# Tuning a helical minibinder against peptide deformylase

The starting design was a 65-residue helical minibinder, modelled against a broad patch of peptide deformylase, the enzyme that removes the formyl group from newly made bacterial proteins.

Target sequence: MALLKIARMGHPVLLTPAQSVDAIDDPAVQSLIDDMIETMFDAAGAGLAAPQVHVSKRIIVYRTPPGRVEEESDQDDSVKVLVNPVLKPSGVETTLRLEGCLSIPGLRGWVPRYTRVFYEGYDRRGDRVAGEVGGFQANVLQHEVDHLDGVLYPMRMTDLRLIGFDTEAERHLRLDQIQGARS

Starting binder: DDEPEEREARLLLRMAERRITSIELYSDDPADARRMGLSPAEREALRRELAEAYRAVYEAWRARR

Co-folded model of the target and the binder:
């Protein structure tokens, strides 16, 4: 297993739709998934998409870190792998989510995301998986699948005053202070 | 006309050029419909095309196993 280099915002691999995996059982695909999982944990990430490691394929890995459980589906803390995923909104409700990205180190921003999504795709063995999730898993799925479509979280933001360095954001990028100041 | 993977890739590129992902395509939010600039009939046709493209890639892989 290897630690992979993480592409940073500005690199064109992050701006292009990734290609579907056509041979899920290919040993090279399985090795990439293992390396992505190791890279995600080494970087202390909650998710990683293959374009972020310079591979333009539709593969994501993700987990619910301790302290991020918001609903029952988040209680499963196992690492998930989705190959060729598709997301659909479940309803129209959105909320602001405080996000960071391994490809945009040092920054955090408040991003509008659907509160619930349907997902489908394949696990690493090629078996179909599908479900409906909310909470943290809905957040991380939308973030990681966006990478497969060449979308970075700043492209989803509606108010760029809500992005900042993480060292400043802890004290100054608090939603209750920002929303109160605007009223 | 091409391999299913190539047909899907072309579809995804066409969608990306219009800034459409599956989230926008399947959204019930009228604001997303306005941003896409697609009629209801055009949205349904694109949804079918995308679903067929993904299924064709999976079926081609299954047939080779």
């Amino acid at each position: 297993m290897a630690l992979l280099k993480i592409a940073r915002m500005g690199h064109p691999v992050l701006l292009t739709p990734a290609q579907s995996v056509d041979a899920i059982d290919d040993p090279a695909v399985q090795s990439l998934i293992d390396d992505m999982i190791e890279t995600m944990f080494d970087a202390a990430g909650a998710g990683l998409a293959a374009p972020q490691v310079h591979v333009s394929k539709r593969i994501i890995v993700y987990r619910t870190p301790p302290g991020r459980v918001e609903e029952e589906s988040d209680q499963d803390d196992s690492v998930k792998v989705l190959v060729n995923p598709v997301l659909k909104p479940s309803g129209v409700e959105t909320t602001l989510r405080l996000e960071g990205c391994l490809s945009i180190p040092g920054l955090r921003g408040w991003v509008p995301r659907y509160t619930r999504v349907f997902y489908e795709g394949y696990d690493r063995r090629g078996d179909r998986v599908a479900g409906e999730v909310g909470g943290f898993q809905a957040n991380v799925l939308q973030h990681e699948v966006d990478h497969l479509d060449g979308v970075l979280y700043p492209m989803r933001m509606t108010d760029l005053r809500l992005i900042g360095f993480d060292t400043e954001a802890e004290r100054h990028l608090r939603l209750d202070q920002i929303q109160g100041a605007r009223s | 006309d091409d391999e299913p993977e190539e047909r899907e890739a072309r579809l995804l590129l066409r969608m990306a050029e219009r800034r459409i992902t599956s989230i926008e395509l399947y959204s019930d939010d009228p604001a997303d419909a306005r941003r896409m600039g697609l009629s209801p009939a055009e949205r349904e046709a694109l949804r079918r095309e995308l679903a067929e493209a993904y299924r064709a890639v999976y079926e081609a892989w299954r047939a080779r196993r």

Both the structures and the effects on binding came from computer modelling, not measurement.

The binder's first helix lay along the target loop running from Pro17 to Asp22. Its second helix set Ile23 among the target's Leu87, Lys88, Pro89 and Tyr114, while Glu24 formed a salt bridge with target Arg156. On the fourth helix, Trp61 covered target residues Asp22 to Asp25 and Gly126.

Every swap was made in the binder, and each variant was compared with the baseline, the best design up to that point.

## The first two helices

E8V, in the first helix, was predicted to impair binding severely. Glu8 had donated or accepted a hydrogen bond at target Ser20, which valine's side chain cannot do. That loss may have mattered in this background, but the model could not place the variant reliably.

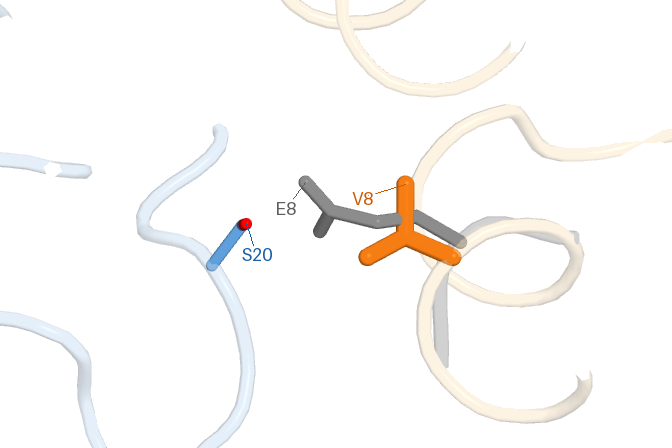
E8V laid onto the earlier pose beside target Ser20, with the old side chain gray, the new one orange and the target's residues blue. In every panel, a dashed line is a polar contact in that particular model; the discussion ignores those that don't recur across predictions.

I23V, in the second helix, scored below the baseline. Valine keeps isoleucine's branching but is one carbon smaller, so it may have filled the space between target Leu87, Pro89 and Tyr114 less well. Its pose was too uncertain to confirm this.

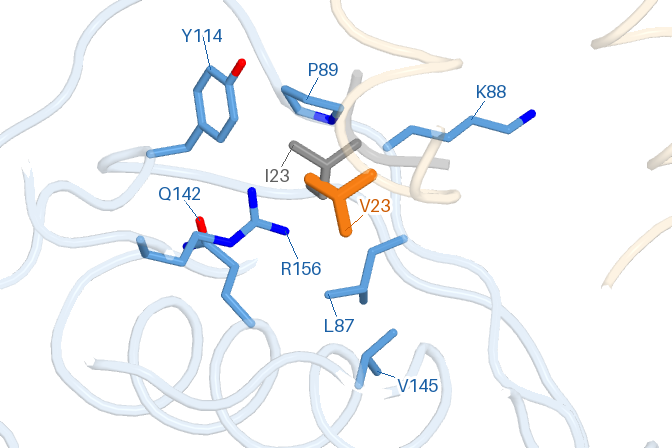
I23V among target Leu87, Lys88, Pro89 and Tyr114.

Combining T21K, I23V and E24W also lowered predicted affinity. The loop residue Thr21 had rested against target Asp149, and tryptophan could not reproduce Glu24's charge pairing with target Arg156. No dependable pose emerged, and since I23V had already hurt alone, the other swaps' effects were unclear.

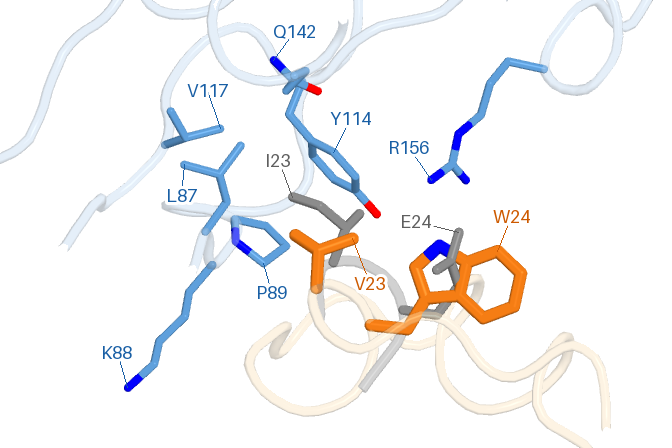
I23V and E24W superimposed on the earlier pose, near target Leu87, Tyr114 and Arg156.

A variant carrying L12Q, A16W and D28Y scored far below the baseline. In the first helix, Leu12 had leaned on target Arg58 and Ala16 on target Pro17, while the loop residue Asp28 grazed target Val92. Lost nonpolar contact or crowding by the new rings could have been responsible, though the binding arrangement was unresolved.

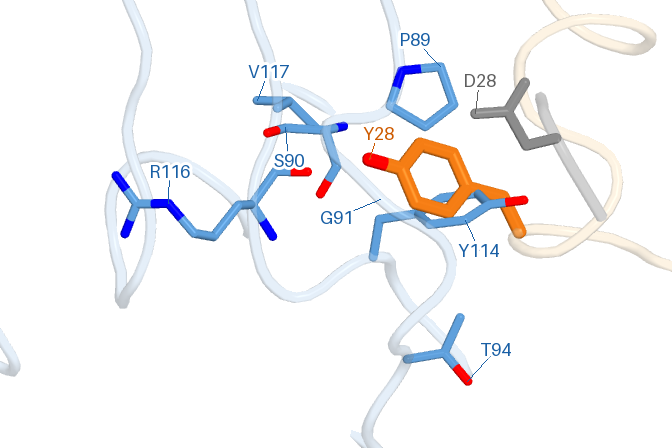
D28Y placed on the earlier pose, near target Pro89, Gly91 and Tyr114.

## Around the target's Ser20 and Asp22

With V57A, in the fourth helix, predicted affinity was much lower. Val57 had only brushed target Ser20 and Val21, and the variant could not be positioned with confidence. Such light contacts do not explain so large a drop.

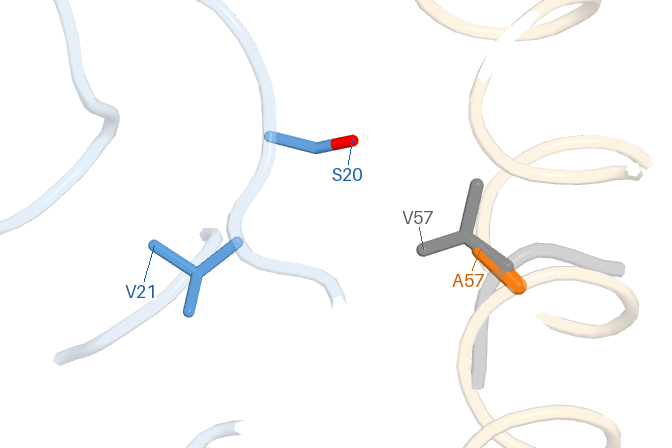
V57A beside target Ser20 and Val21.

E5Q, in the first helix, was predicted to improve binding greatly and became the baseline. Glu5 had held a negative charge close to another on target Asp22. Glutamine, similar in size but neutral, stayed against that aspartate and hydrogen-bonded to the backbone of target Ser20, so relief of repulsion is a likely explanation. Nearby, binder Val57 settled against target Asp22, and binder Arg64 traded a hydrogen bond to that residue's backbone for a salt bridge.

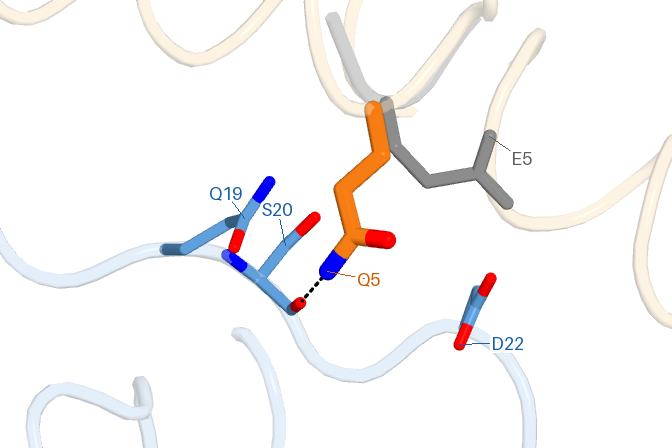
E5Q with target Gln19, Ser20 and Asp22.

## The third helix and the target's Tyr114

D32V scored above the baseline and was carried forward with E5Q. Asp32, in the third helix, had hydrogen-bonded to target Tyr114, whereas valine hardly reached it. Binder Asp29, however, gained contact with target Val92. The neighboring loop may have settled more comfortably, although the contacts give only a partial account.

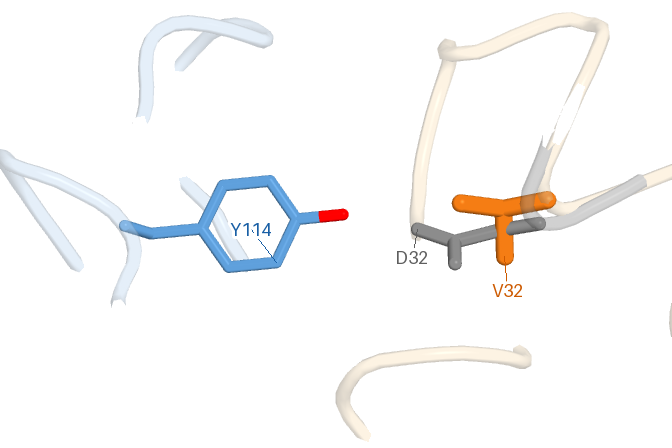
D32V next to target Tyr114.

## The target's acidic sites, Asp22 and Asp149

Q5E brought a large fall in predicted affinity. Restoring glutamate cost the contact with target Gln19 and the hydrogen bond to the backbone of target Ser20, and it returned a negative charge to the vicinity of target Asp22. This supported the idea that an acid is poorly suited here.

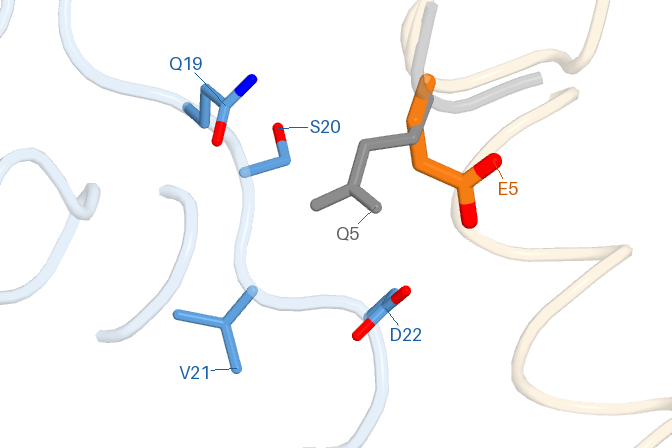
Q5E alongside target Gln19, Ser20, Val21 and Asp22.

Together, E8V, T21S and S22T were predicted to improve binding, and all three joined the baseline. Val8 rested against target Ser20 in place of a hydrogen bond, and Ser21 kept threonine's contacts with target Asp149 and Arg156. At the start of the second helix, Ser22 had bonded to the backbone of target Leu87; Thr22 instead packed against target Asp149 and hydrogen-bonded to it through both side chain and backbone.

Elsewhere, binder Ile23 exchanged target Lys88 for Gln142, binder Tyr26 reached target Val86, and binder Tyr54 bonded to target Arg58. Thr22 is a tempting explanation, but the gain belongs to the group. E8V had been very damaging alone in the starting design, so its effect may depend on the surrounding sequence.

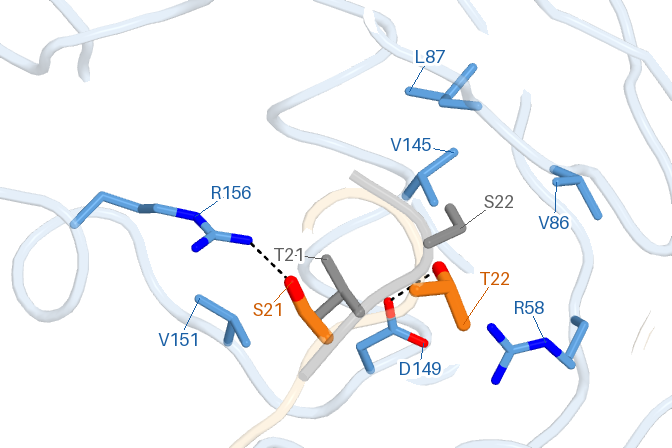
S22T and T21S near target Leu87, Asp149 and Arg156.

The combination of Q5M, E24N and R64M scored far below this baseline. Met5 still touched target Ser20 and Asp22 but lacked glutamine's hydrogen bonds. Asn24 reduced the salt bridge with target Arg156 to a hydrogen bond, and Met64 gave up the salt bridge with target Asp22 without finding a lasting partner. Binder Val8 and Leu12 also lost packing. The polar losses plausibly added up.

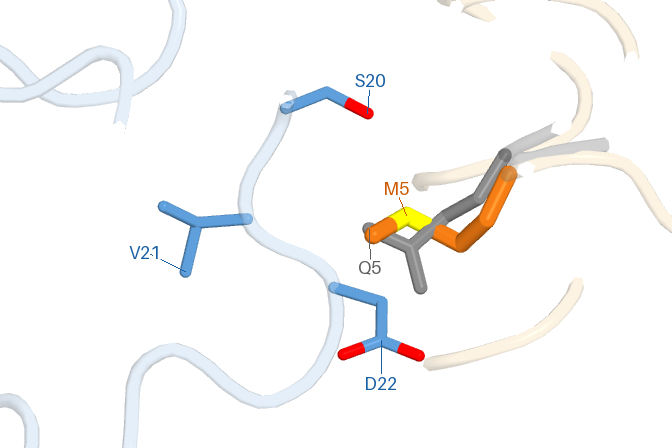
Q5M beside target Ser20, Val21 and Asp22.

## The second helix and its flanking loops

Predicted affinity dropped sharply with T22S, S27I and P30I. These removed Thr22's methyl group beside target Asp149 and the Ser27 hydroxyl that had bonded to target Tyr114. Pro30, in the third helix, had made no consistent target contact, though proline can shape the local backbone. Without a trustworthy pose, the cause stayed open.

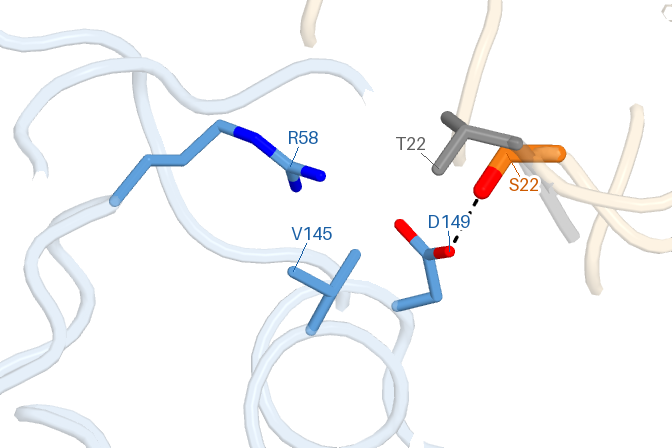
T22S with target Arg58, Val145 and Asp149.

L13Q, I23Y and E24D jointly scored below the baseline. Tyr23 kept isoleucine's packing partners and added hydrogen bonds to target Arg113, Asp146 and Arg156. Asp24 preserved the salt bridge, and Gln13, like leucine, only skimmed target Pro17, with which binder Leu12 lost contact. The contacts do not readily explain the decline, a reminder that extra hydrogen bonds need not mean a better fit.

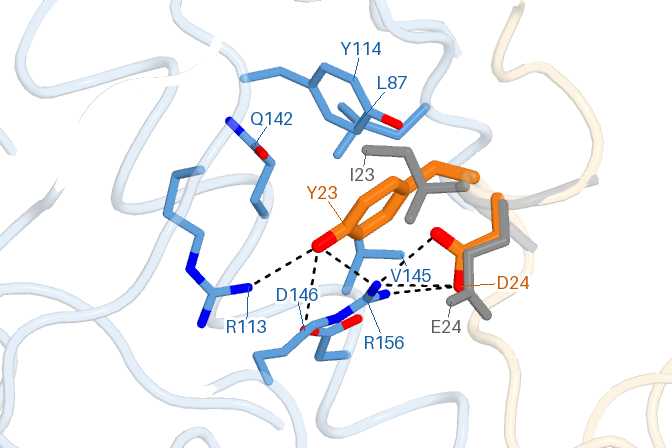
I23Y and E24D among target Arg113, Tyr114, Asp146 and Arg156.

On its own, S27I was predicted to impair binding heavily. In the loop after the second helix, isoleucine replaced serine's hydrogen bond to target Tyr114 with packing against that ring and target Pro89. Meanwhile, binder Ile23 lost touch with target Tyr114 and Gln142, suggesting that the added bulk disturbed its seating.

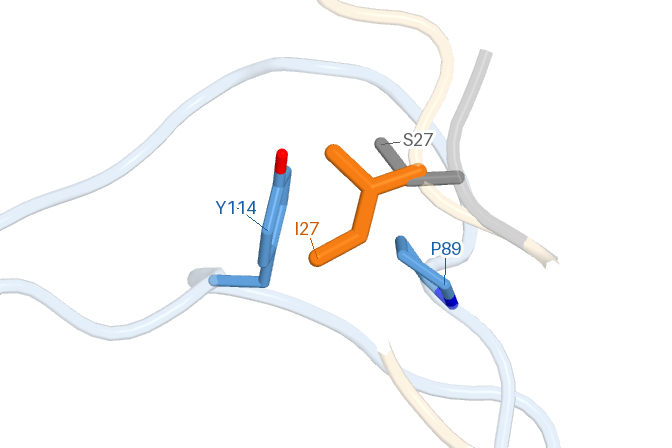
S27I beside target Pro89 and Tyr114.

E24Y left predicted affinity far lower. Tyrosine lay against target Tyr114 and Arg156 and hydrogen-bonded to the arginine, but the salt bridge was gone, as was binder Val8's contact with target Ser20. A neutral ring was apparently a poor substitute for a carboxylate facing this positive charge.

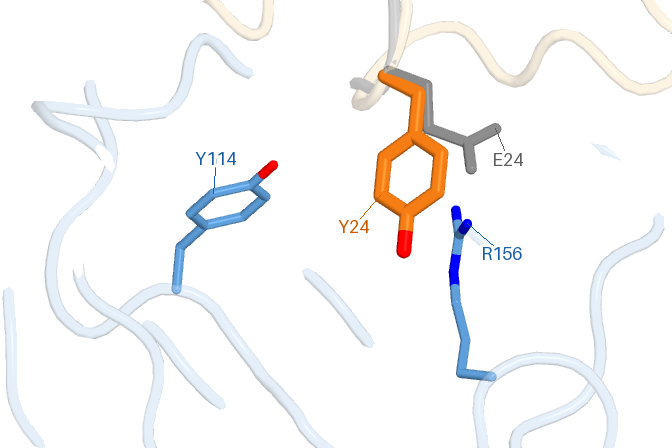
E24Y with target Tyr114 and Arg156.

The variant with L12K, I23D and S27H scored far below the baseline. It put a positive charge where Leu12 had met target Pro17 and Arg58, an acid in Ile23's largely nonpolar site, and a ring in place of little Ser27. Any of these could have been costly, but the model found no convincing placement.

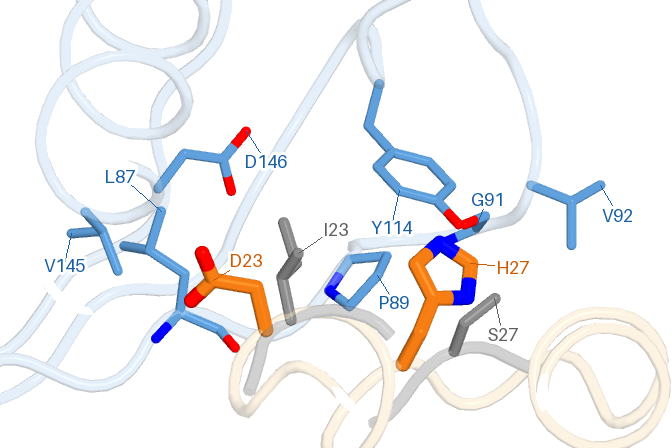
I23D and S27H overlaid on the earlier pose, near target Leu87, Pro89 and Tyr114.

For S21K, the prediction was much weaker binding. Ser21 had nestled against target Asp149 while hydrogen-bonding to target Arg156. Lysine might seem a natural partner for the aspartate, but it is long and shares the arginine's charge. Crowding or repulsion is plausible, though the pose was uncertain.

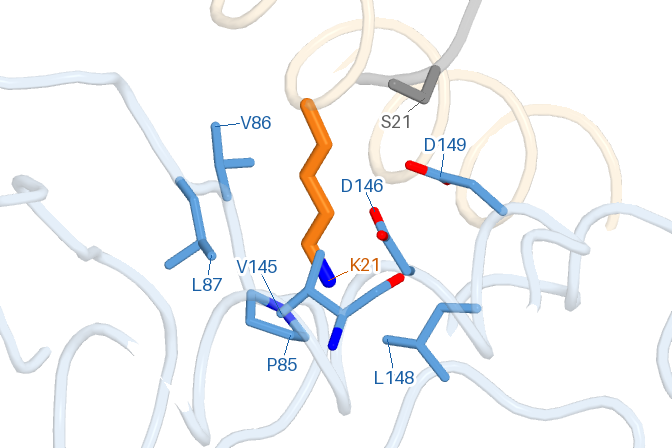
S21K set onto the earlier pose, near target Leu87, Asp146 and Asp149.

I23L was predicted to impair binding greatly. Leucine matches isoleucine in size but branches one carbon farther out, and it yielded no reliable pose. Together with the valine result, this suggested that the site formed by target Leu87, Pro89, Tyr114 and Gln142 is sensitive to shape as well as hydrophobicity.

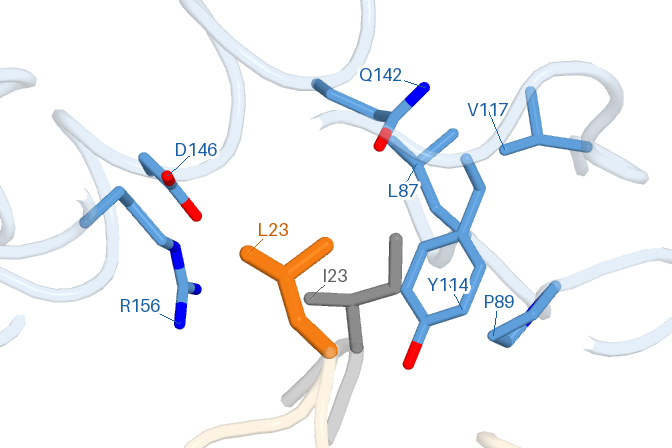
I23L mapped onto the earlier pose, among target Leu87, Pro89, Tyr114 and Gln142.

With S21N, E24D and D28T, predicted affinity was lower. Asn21 lost serine's hydrogen bond and only grazed target Asp149, Val151 and Arg156. Asp24 held the salt bridge, Thr28 remained at the edge of target Val92, and binder Leu12 slipped off target Pro17. The looser fit at position 21 may have contributed, but it was not tested separately.

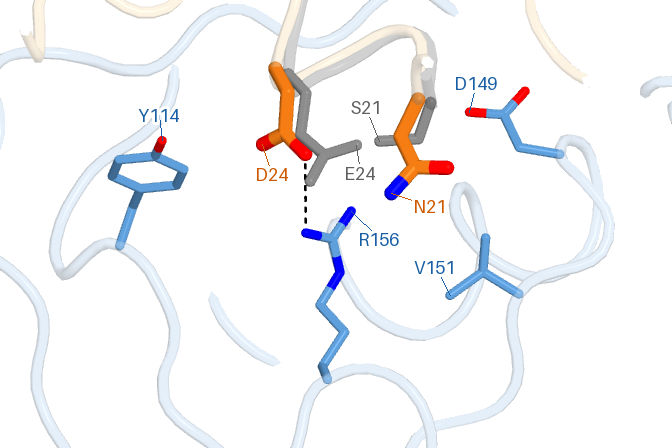
S21N and E24D with target Tyr114, Asp149, Val151 and Arg156.

## The whole interface

The best design carried E5Q, E8V, T21S, S22T and D32V. It scored far above the start, with a confidently modelled interface.

Final binder: DDEPQERVARLLLRMAERRISTIELYSDDPAVARRMGLSPAEREALRRELAEAYRAVYEAWRARR

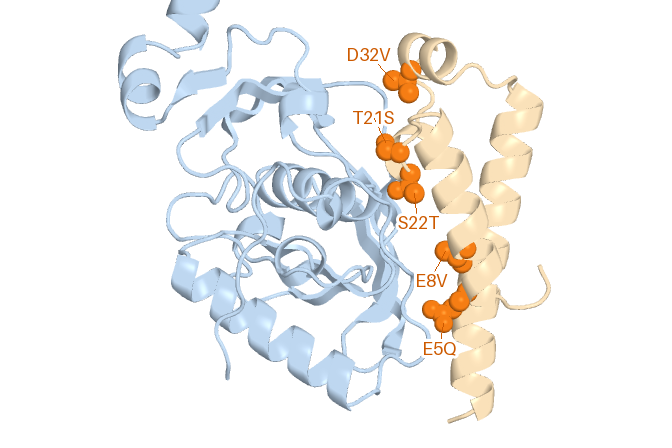
The final complex, with the target pale blue, the binder pale orange and side chains that differ from the start as orange spheres.

The predictions favored a neutral hydrogen-bonding glutamine at binder position 5, beside target Asp22. In the second helix, they favored isoleucine at 23 for its shape and glutamate at 24 opposite target Arg156. Small hydroxyl-bearing residues suited positions 21 and 22, near target Asp149, and position 27, near target Tyr114. Valine was preferred to aspartate at 32 and to alanine at 57. The binder's Leu12, Ala16, Tyr26, Tyr54, Tyr58, Trp61 and Arg64 also supported the modelled interface, though none was varied alone.

By these predictions, a binder should avoid an acid at position 5, long or bulky side chains at 21 and 27, loss of the negative charge at 24, and even close substitutes for Ile23.